Side-chain changes in a minibinder designed against UPF0102 protein EYQ05_04535

The starting design was an 83-residue helical minibinder, modelled with its second and third helices against UPF0102 protein EYQ05_04535 from Pseudomonadota. Every structure and effect described here came from computational prediction, and nothing was measured in a laboratory.

Target sequence: MDKRLCNSRYKRRPPGSHHWSEDIAAEFLQRQGLVLLVTNYRNRTGEIDLIMSDDQTLVFVEVKQRRDSQFGRPEESVDIAKQAKLRRTAASYLQRNDRLQSWTCRFDVVAITGSPHAPVCRWIQNAFH

Starting design: QEEKAKDDPYEWAERVLKRALRALEILQEDFDQAEDPPEKKEYEKQVRNIAKSLEYLLKEVGDEDIAKEVKKILKELKKEASQ

The two are predicted to dock like this:
């Protein structure tokens, strides 16, 4: 009986570290009381991993996964070029959702280390502007 | 708002429910009333994602009145998404 663990999902998601880390981050933020709006938002300007609602604040989230938990700070690794791309992509999202333009916005990072069975999440609010 | 311990479960559930309803209202207004509304596919994705947050709330909430209300909302969202 060659029955693999039934970890298949109903969605077409590639198996891998990016998949589980984004799911873990979304669940973590929902536990903090945020509401999920979009996963993997993409357009011509770029991609945003998660878009969440925190009352009248749109929270654009970059999920970072590191296997090395001893050194470095994942939240410090969003470089300037990536930040600019995220800002442009967020602006594009707002243009397509006119009534959300009156909300405030912020950019957060969720840094994940460890394994899918024992993840460690660090939430950095307002990681950049 | 760093990571923190869970608040009073009732207050947490009420907060999540309010946030979900507010987001749904605004997204529906954009879809129904905007001059250049978002594509139906994108609207439905956002509604489904909000429903995921409500399903998580339902799994964690112990209050029967909140649970009943959330179930009612989820039923309505399914009906809307079925076209």
């Amino acid at each position: 009986m060659d029955k693999r663990l039934c970890n298949s999902r109903y969605k077409r998601r590639p198996p891998g570290s990016h998949h589980w880390s984004e799911d873990i981050a979304a669940e973590f933020l929902q536990r903090q009381g945020l509401v999920l709006l979009v996963t993997n938002y993409r357009n011509r300007t770029g991609e945003i991993d998660l878009i969440m609602s925190d009352d009248q604040t749109l929270v654009f989230v970059e999920v970072k996964q590191r296997r090395d938990s001893q050194f470095g700070r994942p939240e410090e690794s969003v470089d300037i070029a990536k930040q600019a791309k995220l800002r442009r992509t967020a602006a594009s999202y707002l243009q397509r959702n006119d009534r959300l333009q009156s909300w405030t916005c912020r950019f957060d990072v969720v840094a994940i280390t460890g394994s899918p069975h024992a993840p460690v999440c660090r939430w950095i609010q307002n990681a950049f502007h | 708002q760093e990571e923190k311990a869970k608040d009073d479960p009732y207050e947490w559930a009420e907060r999540v429910l309010k946030r979900a309803l507010r987001a749904l209202e605004i997204l529906q207004e954009d879809f129904d009333q905007a001059e250049d509304p978002p594509e139906k596919k994108e609207y439905e994705k956002q509604v489904r994602n909000i429903a995921k947050s409500l399903e998580y709330l339902l799994k964690e909430v112990g209050d029967e009145d909140i649970a009943k209300e959330v179930k009612k909302i989820l039923k309505e969202l399914k009906k809307e998404a079925s076209q």

On binder helix 2, Val16 lay against target Gly33, Arg19 formed salt bridges with target Asp54 and Asp55, and Ile26 met target Arg99, Leu100 and Trp103. Helix 3 followed the target strand from Val35 to Val38, with binder Asn49 and Ser53 hydrogen-bonded to its backbone. Each step altered the parent sequence, meaning the best design up to that point.

Step 1. Changing proline 38 to glutamate, in helix 3, left predicted binding about the same. The proline had only grazed target Arg96, and the glutamate found no lasting partner. The parent sequence was retained.

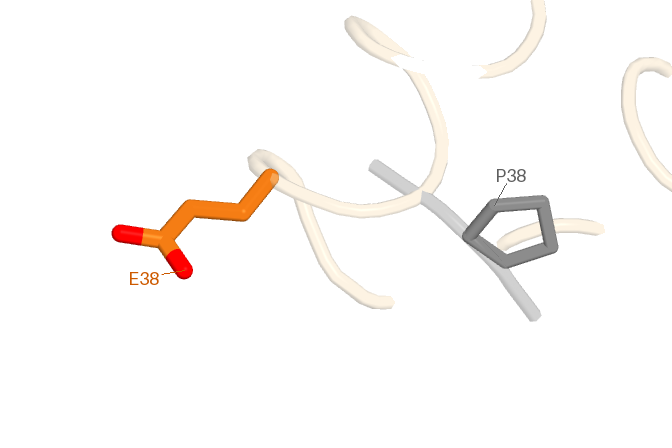
Proline 38 to glutamate, with the old binder overlaid on the new pose, the old side chain gray and the new orange; target residues, blue in close-ups, are too distant to appear. These views use one predicted model apiece and draw its polar contacts as dashes; the discussion ignores those that don't recur across predictions.

Step 2. Valine 16 to alanine, in helix 2, was predicted to bind far worse and was dropped. The valine had covered target Gly33, whereas the variant could not be placed reliably. Glycine leaves backbone exposed, and alanine was probably too short to cover it.

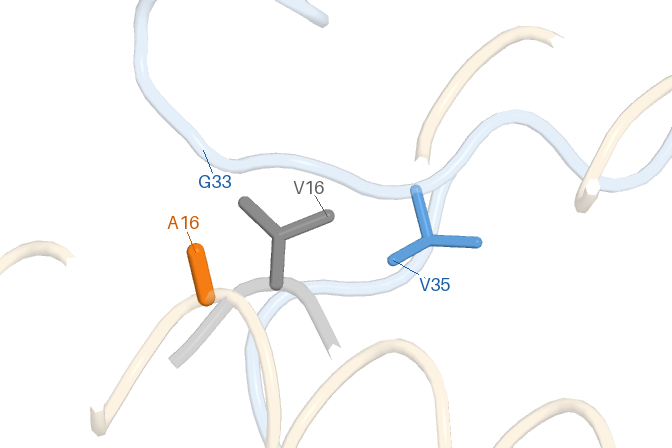
Valine 16 to alanine, with target Gly33 and Val35.

Step 3. Leucine 27 to asparagine, in helix 2, was expected to hurt and was discarded. The leucine had lightly contacted target Leu37, Asn97 and Leu100, but asparagine held none of them. A polar amide may have suited this largely nonpolar spot poorly.

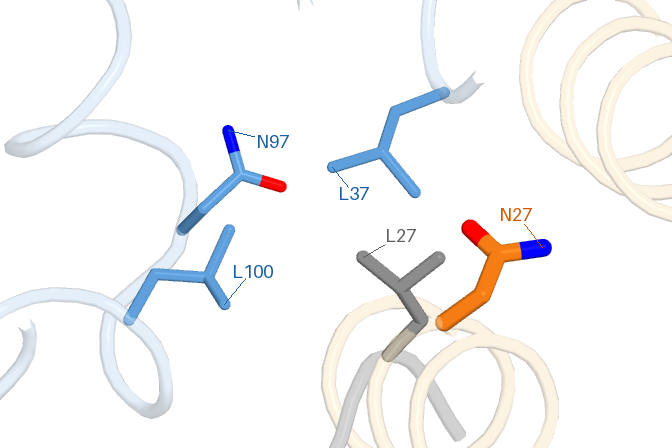
Leucine 27 to asparagine, with target Leu37, Asn97 and Leu100.

Step 4. Arginine 22 to isoleucine, in helix 2, was predicted to improve binding and entered the parent sequence. Isoleucine gave up the arginine's contact with target Gln56 but stayed against target Trp103, while binder Glu25 gained a salt bridge to target Arg99. A nonpolar side chain plausibly suited the tryptophan ring, and removing a positive charge may have freed Glu25.

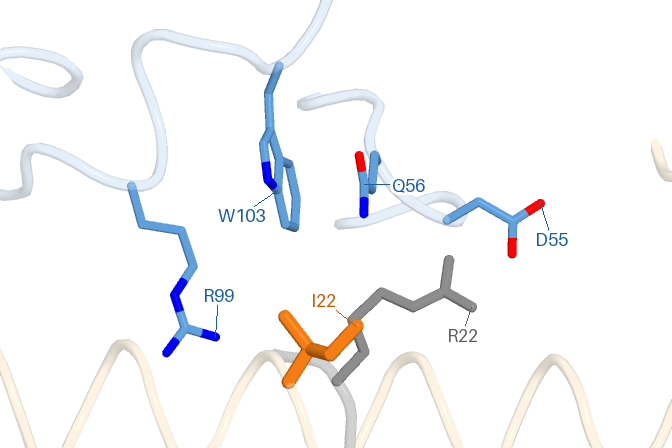
Arginine 22 to isoleucine, with target Asp55, Gln56, Arg99 and Trp103.

Step 5. Replacing aspartate 30 with leucine, in helix 2, was predicted to impair binding, so the parent sequence stood. Leucine rested against target Asn97 and Arg99 but could not reproduce the aspartate's hydrogen bond to Asn97. The binder moved, and its Glu25 parted from target Arg99. The position seemed to favor a polar partner for the asparagine.

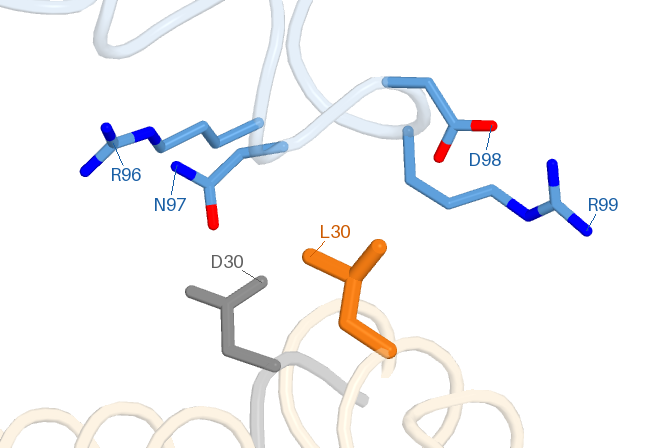
Aspartate 30 to leucine, with target Arg96, Asn97, Asp98 and Arg99.

Step 6. Aspartate 30 to serine and aspartate 32 to alanine were together expected to help, and both were carried forward. Serine preserved the hydrogen bond to target Asn97, so that bond needed no charge. Loop position 32 had no stable target contact before or after. Binder Ile26, Gln46 and Asn49 gained packing against target Asn97, Val38 and Leu37, respectively. Neither change was tried alone, so the credit could not be divided.

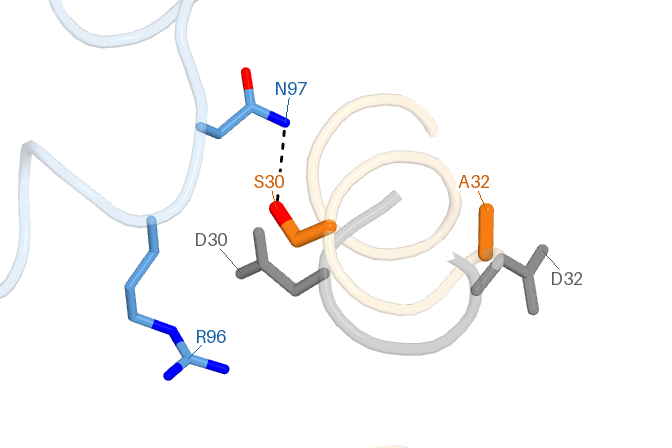
Aspartate 30 to serine and aspartate 32 to alanine, with target Arg96 and Asn97.

Step 7. With glutamine 46 changed to methionine in helix 3, the design was predicted to bind much worse and was set aside. Methionine kept the contact with target Val38 and reached target Tyr93, but the binder settled differently. Its Glu25 lost target Arg99 and its Ile26 lost target Asn97, which may have outweighed the added nonpolar contact.

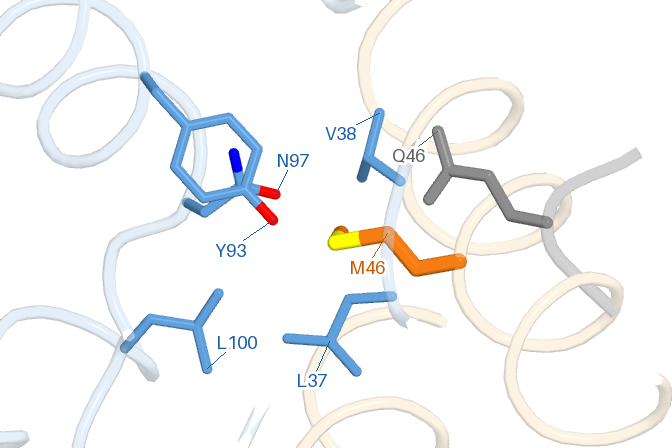
Glutamine 46 to methionine, with target Leu37, Val38, Tyr93 and Asn97.

Step 8. Glutamate 2 to glutamine, in helix 1, made no appreciable difference to predicted binding and was not adopted. Glutamine formed a hydrogen bond to target Asp54, where glutamate had had no regular partner. Such an exposed bond probably gained little over bonding to water.

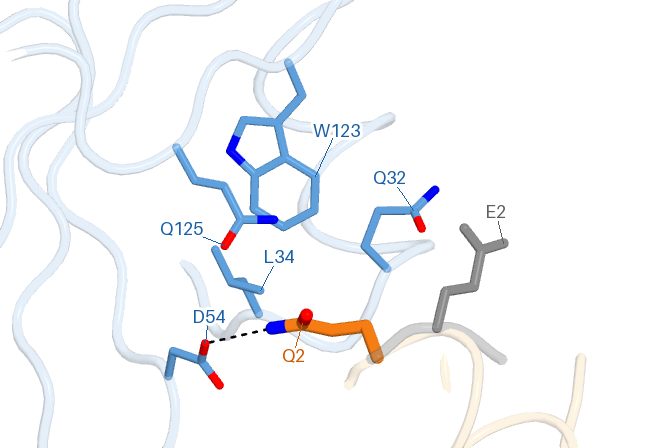
Glutamate 2 to glutamine, with target Gln32, Asp54 and Trp123.

Step 9. Shortening isoleucine 26 to valine, in helix 2, was expected to hurt greatly, and isoleucine stayed. Valine still met target Arg99, Leu100 and Trp103, but the packing and backbone hydrogen bond with target Asn97 disappeared, as did binder Glu29's bond to that residue. Isoleucine's extra carbon apparently helped to seat the helix against this patch.

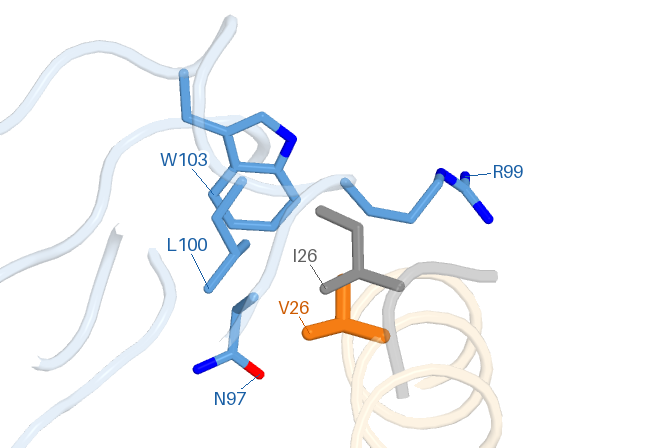
Isoleucine 26 to valine, with target Asn97, Arg99, Leu100 and Trp103.

Step 10. Glutamate 42 to valine, in helix 3, was predicted to impair binding severely and was rejected. The glutamate had merely brushed target Val38, and valine made no persistent contact. Binder Ile26 and Glu29 both let go of target Asn97, an indirect effect that the local contacts did not explain.

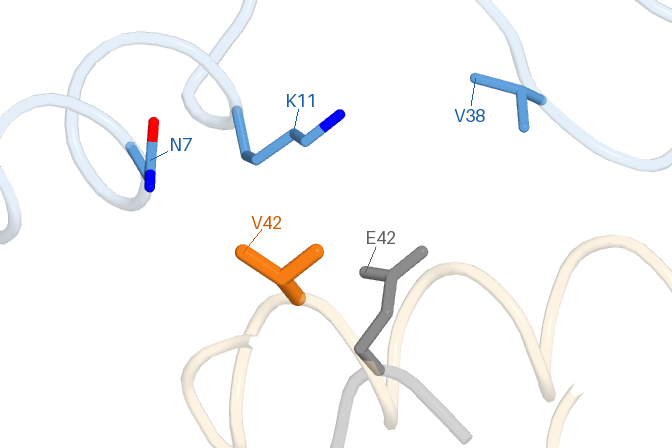
Glutamate 42 to valine, with target Asn7, Lys11 and Val38.

Step 11. Changing glutamate 25 to lysine, in helix 2, gave a design predicted to bind far worse, which was not kept. The salt bridge to target Arg99 vanished, the binder shifted, and its Ile26 and Glu29 lost target Asn97. Repulsion between lysine and arginine was a likely contributor.

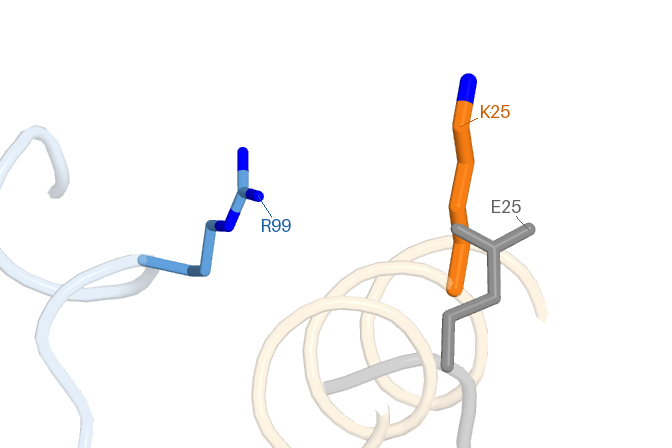
Glutamate 25 to lysine, with target Arg99.

Step 12. Glutamate 29 to threonine, in helix 2, was expected to hurt substantially and went no further. Threonine maintained the hydrogen bond to target Asn97 but, being short and neutral, could not form the salt bridge to target Arg99. That charge pairing therefore appeared important.

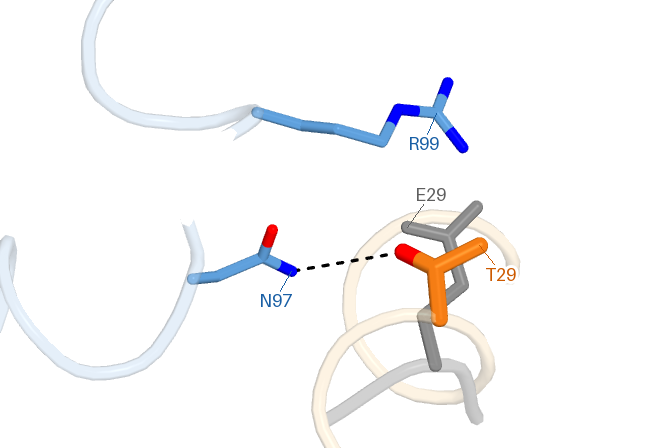
Glutamate 29 to threonine, with target Asn97 and Arg99.

Step 13. Lysine 59 to glutamate, in helix 3, was predicted to bind better and became part of the parent sequence. The lysine had sat near the like charge of target Arg31, whereas glutamate formed a salt bridge with it. Binder Ser53 also gained packing and a backbone hydrogen bond with target Gln30. Turning repulsion into attraction probably accounted for the gain.

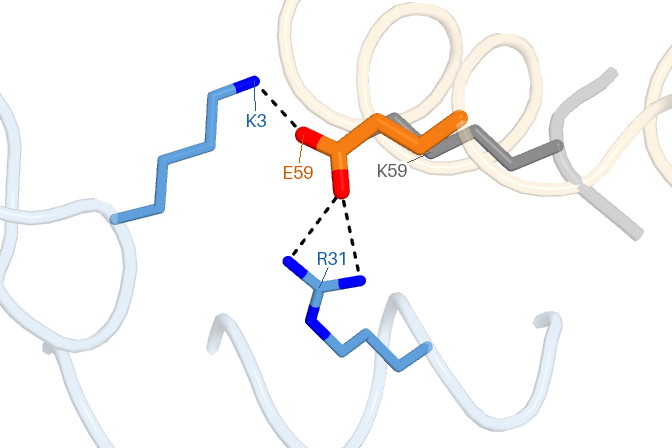
Lysine 59 to glutamate, with target Lys3 and Arg31.

Step 14. Isoleucine 50 to tyrosine, in helix 3, was predicted to impair binding greatly and was abandoned. The isoleucine had been in slight contact with target Val35 and Leu36, and no dependable binding arrangement emerged with tyrosine. There was probably too little room for an aromatic ring beside the strand.

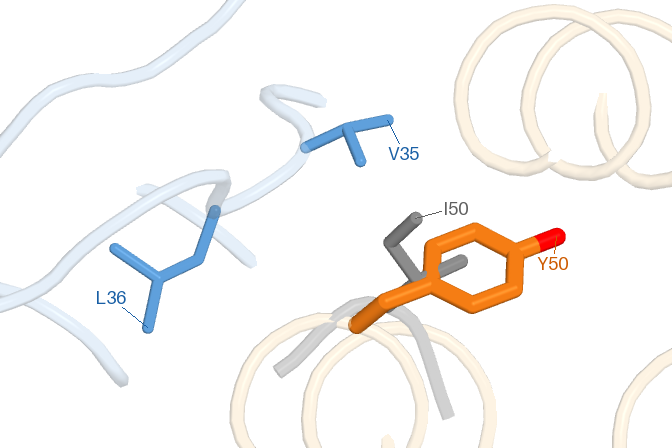
Isoleucine 50 to tyrosine, with target Val35 and Leu36.

Step 15. Predicted binding was essentially unchanged by glutamate 60 to aspartate, in helix 3, and the parent sequence remained. Both side chains were acidic, and both only skirted target Arg31.

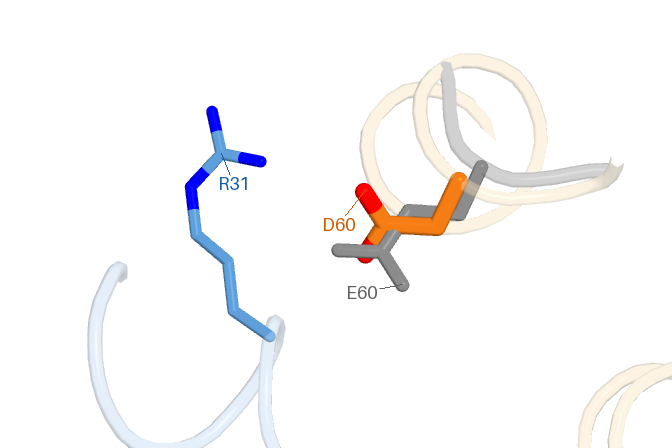
Glutamate 60 to aspartate, with target Arg31.

Step 16. Glutamine 46 to methionine, now in the parent sequence containing Glu59, was again expected to hurt greatly and was dropped. Both residues contacted target Val38, but binder Ser53 lost its backbone hydrogen bond to target Gln30. The losses differed from those in step 7, leaving the reason for preferring glutamine uncertain.

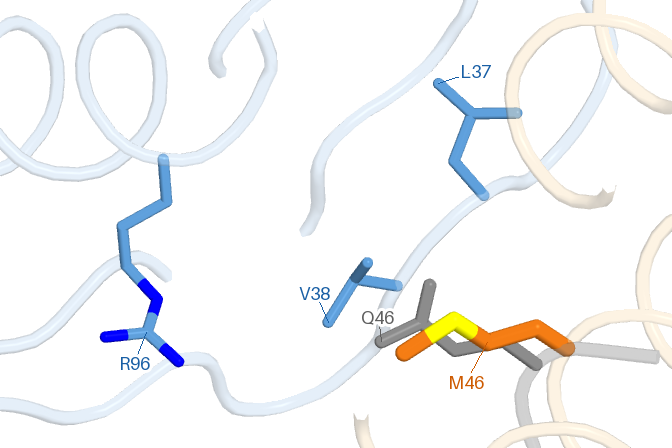
Glutamine 46 to methionine, with target Leu37, Val38 and Arg96.

Step 17. Serine 53 to threonine in helix 3, combined with isoleucine 73 to valine in helix 4, was predicted to bind about equally well and was not carried forward. Serine had hydrogen-bonded to target Gln30 and the Leu36 backbone. Threonine instead bonded to the target's Leu34 backbone and lay against Gly33 and Val35, while binder Asn49 lost target Leu37. The gains and losses may have cancelled. Position 73 remained clear of the target.

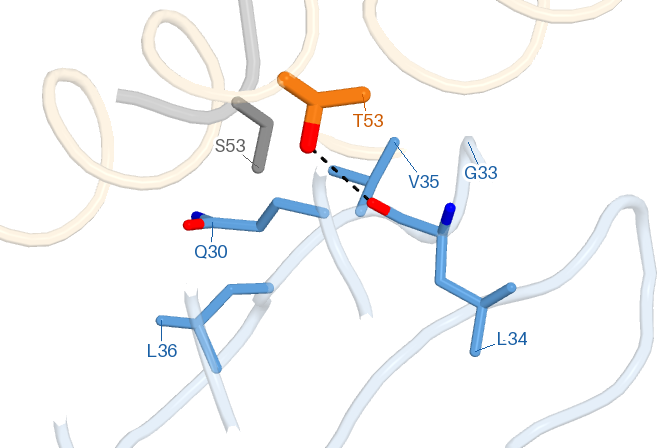
Serine 53 to threonine, with target Gln30, Gly33, Leu34, Val35 and Leu36.

Step 18. Leucine 17 to isoleucine in helix 2 and isoleucine 50 to valine in helix 3 together had little effect on predicted binding, and neither was kept. Position 17 did not engage the target with either residue. Val50 sat more firmly against target Val35 than isoleucine had, suggesting that a compact aliphatic group fitted where tyrosine had not.

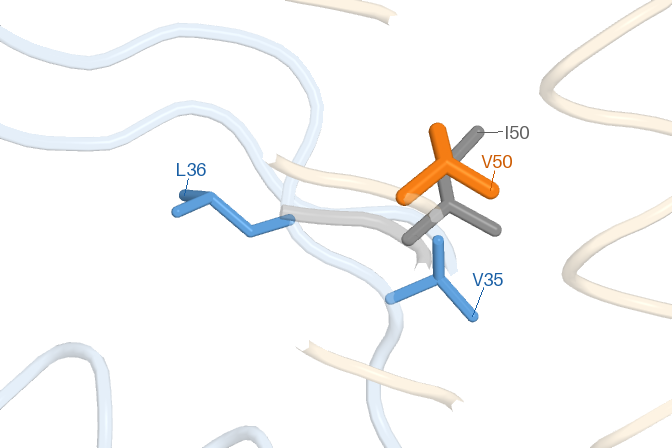
Isoleucine 50 to valine, with target Val35 and Leu36.

Step 19. Tyrosine 56 to leucine, in helix 3, was predicted to bind worse, and tyrosine was retained. Leucine touched target Gln30 and Arg31 but no longer reached Glu27. Binder Ser53 lost its backbone bond to target Gln30, although binder Glu60 gained a salt bridge to target Arg31. The broad ring probably covered this helical surface better.

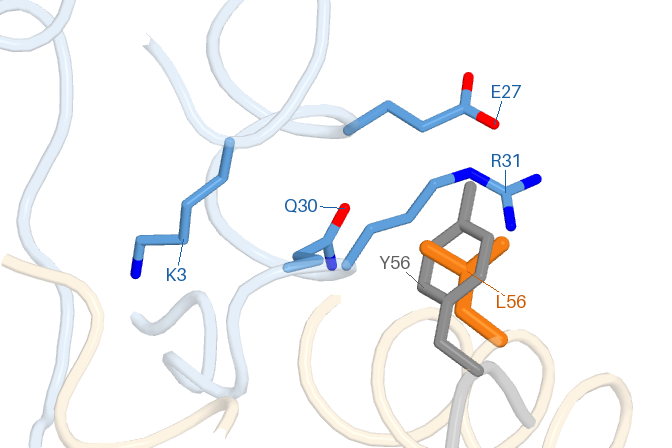
Tyrosine 56 to leucine, with target Glu27, Gln30 and Arg31.

The best design overall came from step 13 and was predicted to bind far better than the starting design, with a confidently modelled interface. It carried arginine 22 to isoleucine, aspartate 30 to serine, aspartate 32 to alanine and lysine 59 to glutamate.

Final design: QEEKAKDDPYEWAERVLKRALIALEILQESFAQAEDPPEKKEYEKQVRNIAKSLEYLLEEVGDEDIAKEVKKILKELKKEASQ

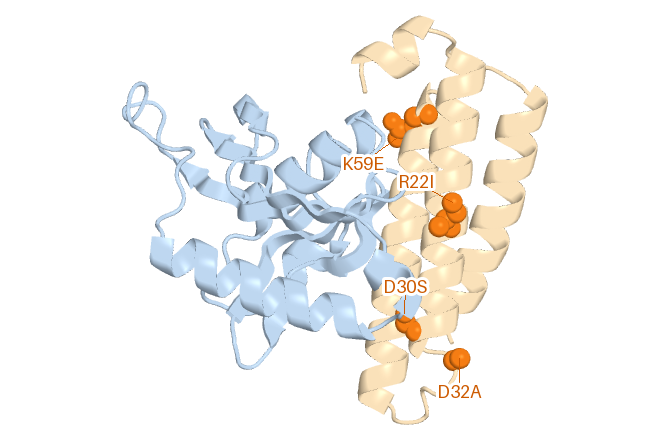
The final complex, with the target pale blue, the binder pale orange and the side chains that differ from the start as orange spheres.

The predictions favored a binder that answered the target's arginines with acids: Glu25 and Glu29 for target Arg99, and Glu59 for target Arg31. They favored nonpolar cover, with Val16 over target Gly33, Ile22 and Ile26 at the target's Leu100 and Trp103 patch, and Leu27 nearby. Target Asn97 was best served by a small polar residue at binder position 30, and the target helix around Gln30 by the ring of Tyr56. Along the target strand, the preferred binder residues were Gln46, a compact aliphatic residue at 50 and a small hydroxyl at 53. Binder Arg19 and Asn49 also anchored the modelled interface, though neither was varied. The predictions disfavored positive charges facing the target's arginines, smaller side chains at binder positions 16, 26 and 56, bulk at 50, and the hydrophobic replacements tried at 30, 42 and 46.